Biochemist: The target is an MBL fold metallo-hydrolase from a Planctomycetota bacterium: MALAIETFILGDFQTNCFVLWDDADLTKTCWIVDCSYNPEPMLDFIEQRGFKPALCILTHCHCDHVAGLAKMRRRLGPVNILCHRAEKDFNEDPNLNLSVFIPPAVSAPPPDACLNGGEMLELGQFYFRIVPTPGHSPGGITLWCPEASVAIVGDTLFAGSMGRIDFPTSNRDDMHRTLHEVLLRLPDTTVIHPGHGAATTIGRERAMNSFLRPNAF

The starting design is a 93-residue minibinder: DDDVDFDDVRDRMRRYLDSDDDDADVEEFVDFDDLVDVVVYLLRAQGFFDDDDDDDDQRAVARAFLEIIFHPPTPQGRIFIRAYIRRLARRLE

How does it sit?

Structural biologist: All structures and binding effects here come from computation, not experiment. Binder helices 2 and 3 meet the target's V100 and F101. Helix 4 lies across target loops bearing D12, F13, I102 and P103, while the binder's I68 reaches the target's R164 and D166.

Biochemist: Binder R87, in helix 4, forms a salt bridge with target D12, touches F13 and Y37, and hydrogen-bonds to P103's backbone. Would R87Y outcompete the starting design?

Structural biologist: Plausibly not; they look evenly matched. The pose shifts, and tyrosine keeps the backbone bond while resting against F13 and I102. The salt bridge seems dispensable. The starting design remains the current lead.

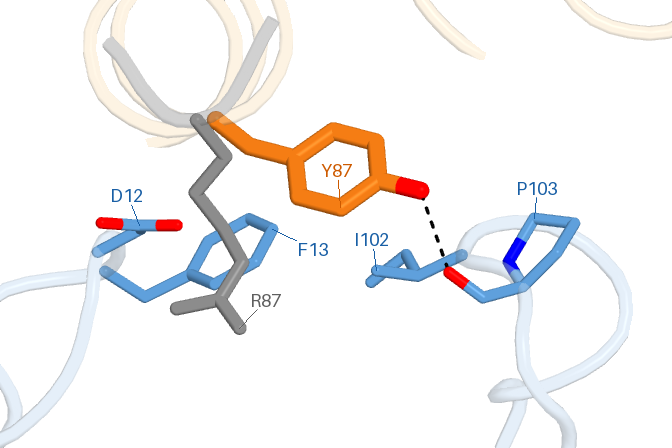
R87Y near target D12, F13, I102 and P103, with the old side chain gray (overlaid on the new pose), the new one orange and target residues blue. The close-ups each come from a single predicted structure, whose polar contacts are dashed; only those that persist from model to model count as bonds in the text.

Biochemist: Binder Q46, in helix 2, hydrogen-bonds to target V100's backbone. Does Q46N+R87A enhance predicted binding?

Structural biologist: Yes, and it becomes the current lead. N46 meets target P103 and P104, and A87 meets D12, F13 and I102. Shorter side chains may let the binder resettle, but neither change can be credited alone.

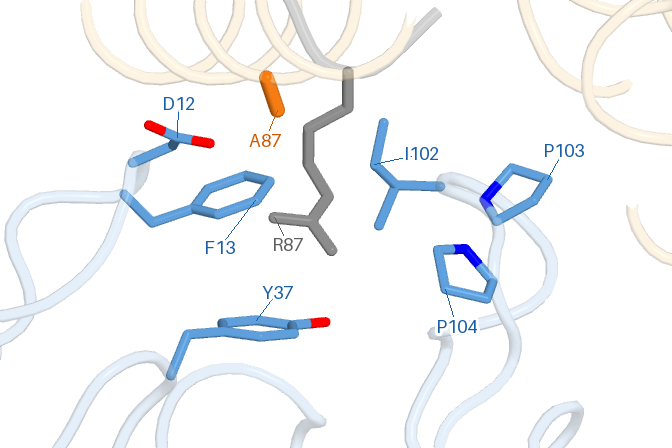
R87A beside target D12, F13, I102 and P103.

Biochemist: The binder's loop residue F48 touches target V100, and L88 in helix 4 touches I102. Does F48Q+L88G hurt binding?

Structural biologist: Yes, badly, in the prediction. No reliable binding arrangement emerges. Both changes remove hydrophobic surface, and glycine may loosen the helix, so either could be responsible.

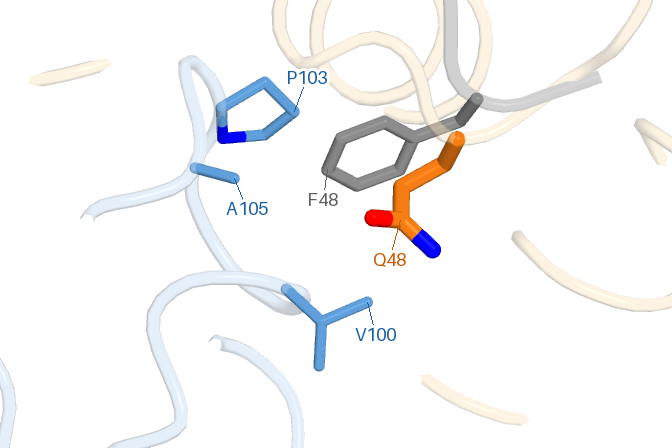
F48Q, overlaid on the earlier pose, near target V100, P103 and A105.

Biochemist: Binder F80, in helix 4, lies against target F13, R164 and F167. Up, down or flat for F80D?

Structural biologist: Predicted binding is sharply down, with no dependable placement. Swapping a ring for a charge between target phenylalanines probably costs too much, even with R164 nearby.

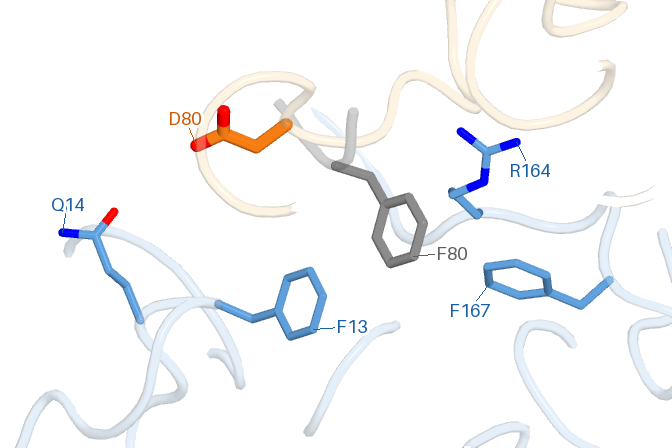
F80D among target F13, Q14, R164 and F167.

Biochemist: Binder L43, in helix 2, contacts target P103, and R90 in helix 4 pairs with D12. Would L43Y+R90K strengthen the grip?

Structural biologist: No, the modelled grip is far weaker, and the docking is uncertain. Lysine preserves the charge, so tyrosine's bulk is a suspect, though unproven.

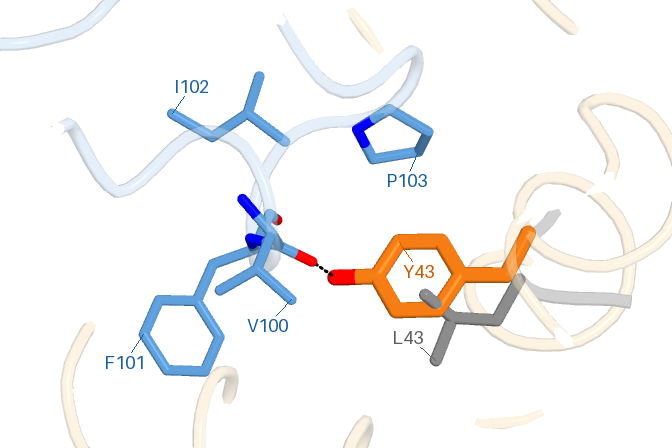
L43Y near target V100, F101, I102 and P103.

Biochemist: Back to binder L88, against target I102. Would L88W outcompete the current lead?

Structural biologist: No, plausibly it would lose. Tryptophan hydrogen-bonds to target F101's backbone, but the binder moves, and its L43, N46 and F65 lose earlier contacts. The ring may be too large here.

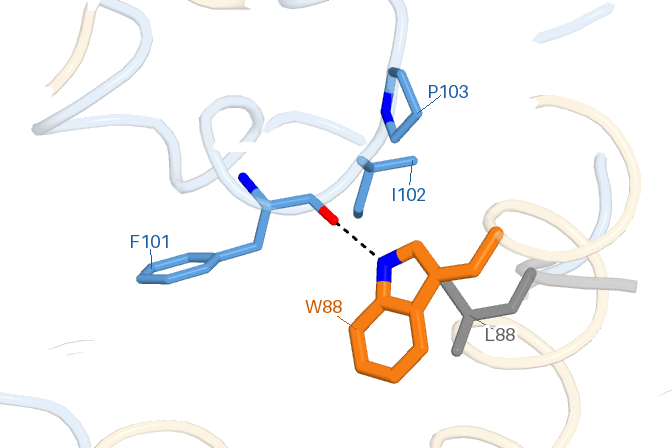
L88W beside target F101, I102 and P103.

Biochemist: Binder L42, in helix 2, only grazes target P103. Does L42N enhance binding?

Structural biologist: Yes, the predicted gain is large, making this the current lead. N42 hydrogen-bonds to the backbone of target V100 and F101 and contacts P103. The pose shifts, bringing binder L43 onto V100 and F101, and N46 to V100's backbone. The amide probably satisfies exposed backbone groups, which leucine cannot do.

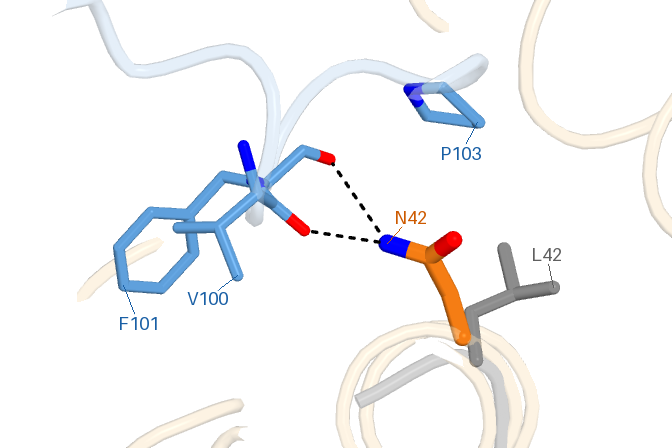
L42N by target V100, F101 and P103, with the old binder overlaid on the new pose.

Biochemist: Binder F65, in helix 3, touches target F101. Does F65W hurt binding?

Structural biologist: No, it is predicted to help, and we carry it forward. Tryptophan spans target F101, I102 and F167. That broader hydrophobic contact apparently outweighs losing binder Y84's bond to F101's backbone.

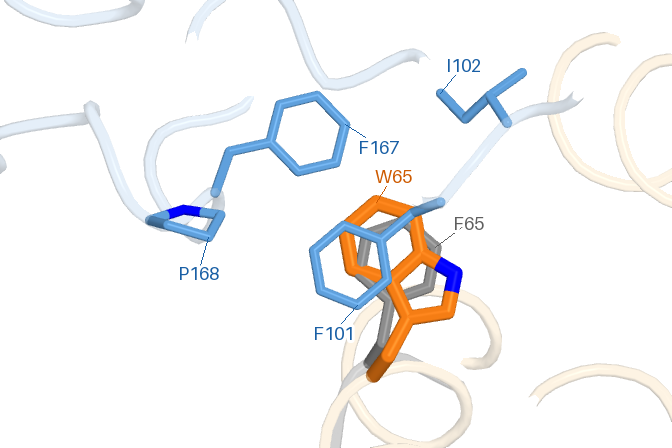
F65W among target F101, I102, F167 and P168.

Biochemist: Binder A45, in helix 2, has no lasting target contact. Up, down or flat for A45S?

Structural biologist: Flat, as modelled. Serine makes none either. Contacts appear elsewhere, from binder T74 and P75 to target M162 and F211, without evident benefit. A45 stays.

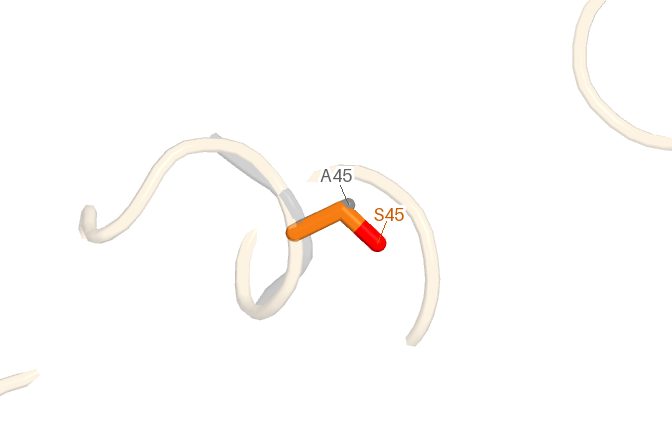
A45S, with no target residue close enough to draw.

Biochemist: The binder's loop residue D54 also lacks a persistent contact. Would D54S strengthen the grip?

Structural biologist: No, predicted binding stays roughly where it was, presumably because serine also sits clear of the target. We keep D54.

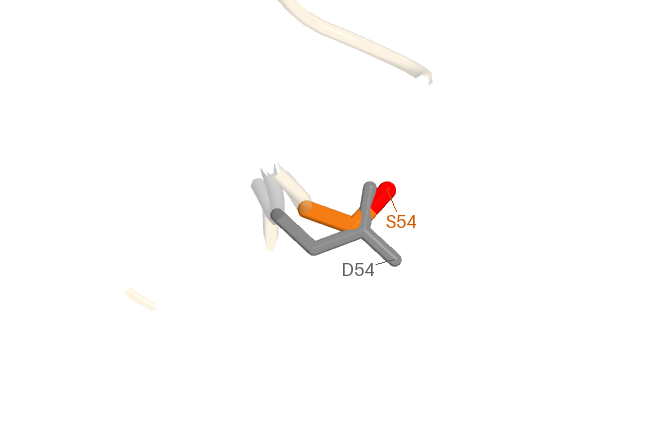
D54S, with no target residue in range.

Biochemist: In a binder loop, H71 brushes target R164 and D166, while P72 holds no contact. Would H71D+P72D outcompete the current lead?

Structural biologist: Yes, plausibly it would, so it takes over. D72 forms a salt bridge with target R164, while D71 has no regular partner. The charge pairing is a likely explanation, but the changes are not tested separately.

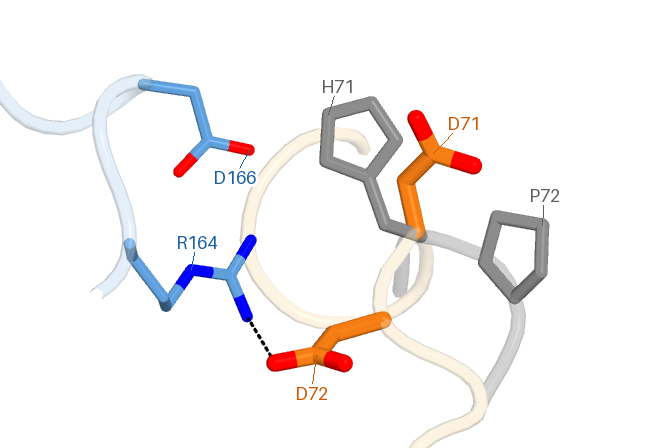
H71D+P72D near target R164 and D166.

Biochemist: Binder N42 bonds to the backbone of target V100 and F101 and touches P103. Does the reversal, N42L, enhance binding?

Structural biologist: No, it greatly reduces predicted binding. Leucine merely skims P103, and binder N46 stops nestling against V100. This supports the amide's role as an anchor.

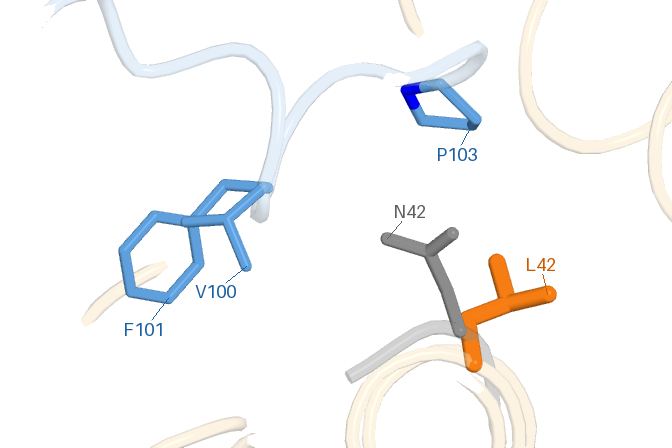
N42L beside target V100, F101 and P103.

Biochemist: Binder W65 covers target F101, I102 and F167, and Q76 in helix 4 touches F158. Does W65I+Q76L hurt binding?

Structural biologist: Yes, predicted binding drops. L76 adds target H196, but I65 retains only F101, and binder F80 trades I102 and F167 for H196. Losing the large ring fits the earlier F65W result, though Q76L may contribute.

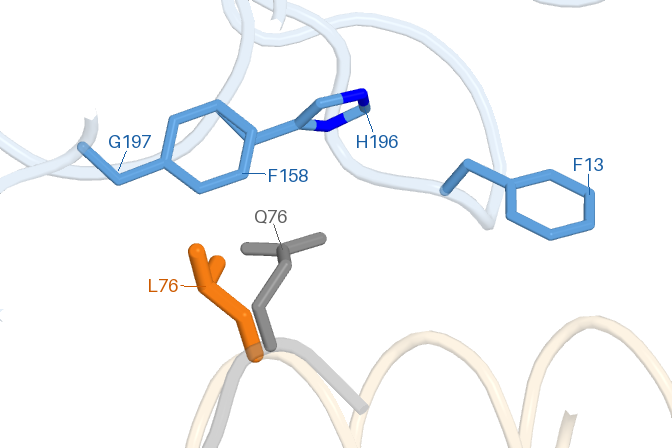
Q76L near target F13, F158, H196 and G197.

Biochemist: Binder A83, in helix 4, rests against target D12 and F13. Up, down or flat for A83K?

Structural biologist: Far down, by prediction. Lysine gains a hydrogen bond to target Q14, but binder Q76, I79 and F80 lose their respective contacts with F158, Q14 and I102. The long side chain probably props the helix away.

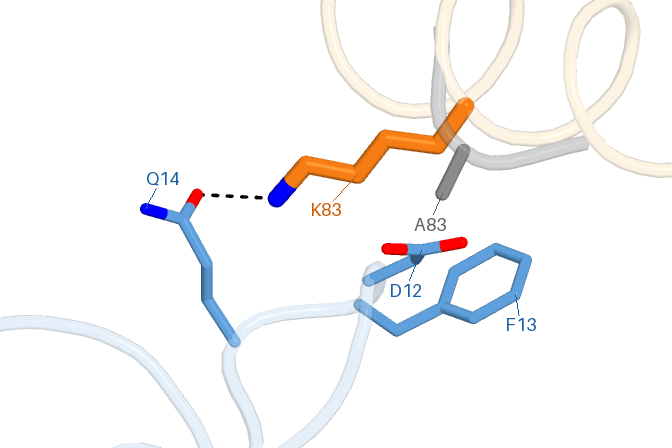
A83K beside target D12, F13 and Q14.

Biochemist: Binder L43 now contacts target V100 and F101, and L88 contacts P103. Would L43Y+L88F strengthen the grip?

Structural biologist: No, it is expected to weaken greatly. F88 keeps P103, but Y43 loses V100, binder N42 loses its bond to F101, and W65 trades I102 for P168. Crowding seems likely, though either ring could cause it.

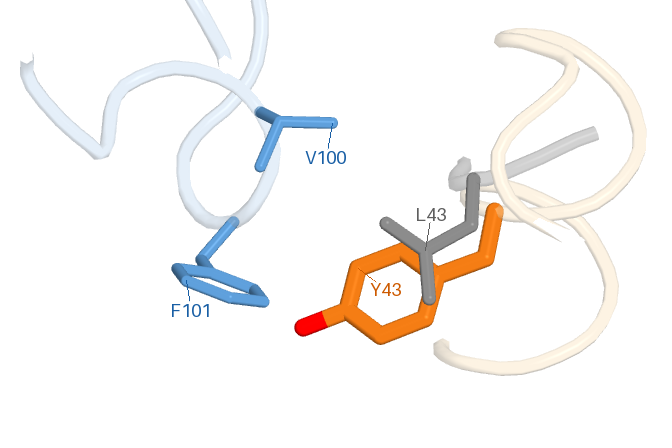
L43Y next to target V100 and F101.

Biochemist: With binder N42 bonded to the V100 and F101 backbone, and Q76 against target F158, would N42L+Q76N outcompete the current lead?

Structural biologist: No, plausibly it would lose by a wide margin. L42 hardly reaches target P103, N76 only brushes F158 and H196, and binder F80 loses F167. N42L alone already causes a large predicted loss, so Q76N's share is unclear.

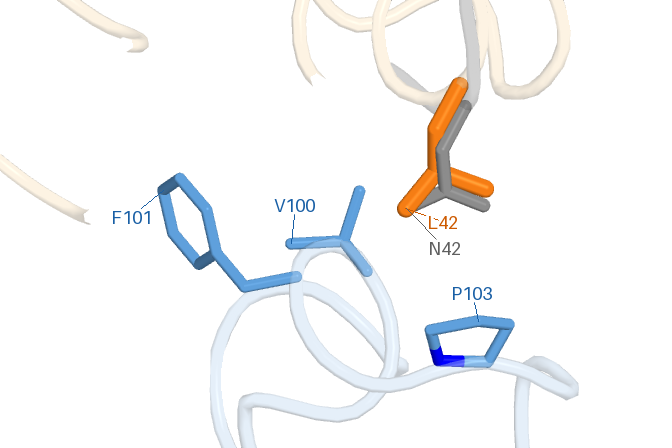
N42L near target V100, F101 and P103.

Biochemist: Which design is best overall?

Structural biologist: The one carrying L42N+Q46N+F65W+H71D+P72D+R87A. It is predicted to bind far better than the start, with a confidently modelled interface: DDDVDFDDVRDRMRRYLDSDDDDADVEEFVDFDDLVDVVVYNLRANGFFDDDDDDDDQRAVARAWLEIIFDDPTPQGRIFIRAYIRALARRLE

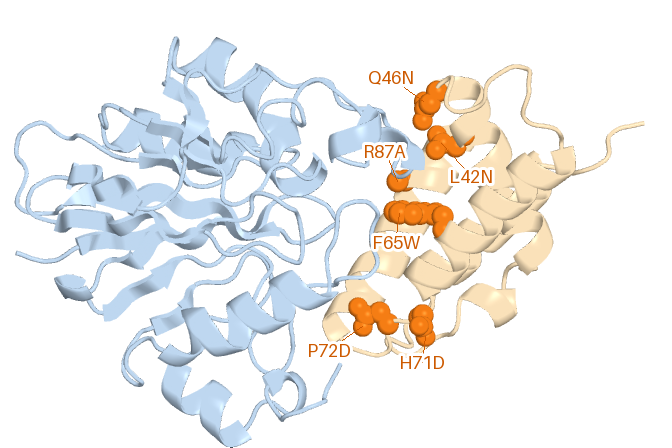
The whole final complex, target pale blue and binder pale orange, with side chains that differ from the start as orange spheres.

Biochemist: What does this target want from a binder?

Structural biologist: The predictions favor hydrogen bonds to its backbone at V100 and F101, surrounded by hydrophobic contact. Binder N42 has the strongest support, with N46, L43 and F48 alongside. Large aromatics suit binder positions 65 and 80, with W65 and F80 together covering target F13, F101, I102 and F167. Nearby charges are matched by binder D72 against target R164, and binder R86 and R90 against target D12, though those pairings are not tested in isolation.

The predictions also favor a small residue at binder position 83 and leucine at 88, and arginine seems unnecessary at 87. They argue against leucine at 42, aspartate at 80, lysine at 83 and tryptophan at 88. Tyrosine at 43 looks risky too, although it only appears alongside other changes.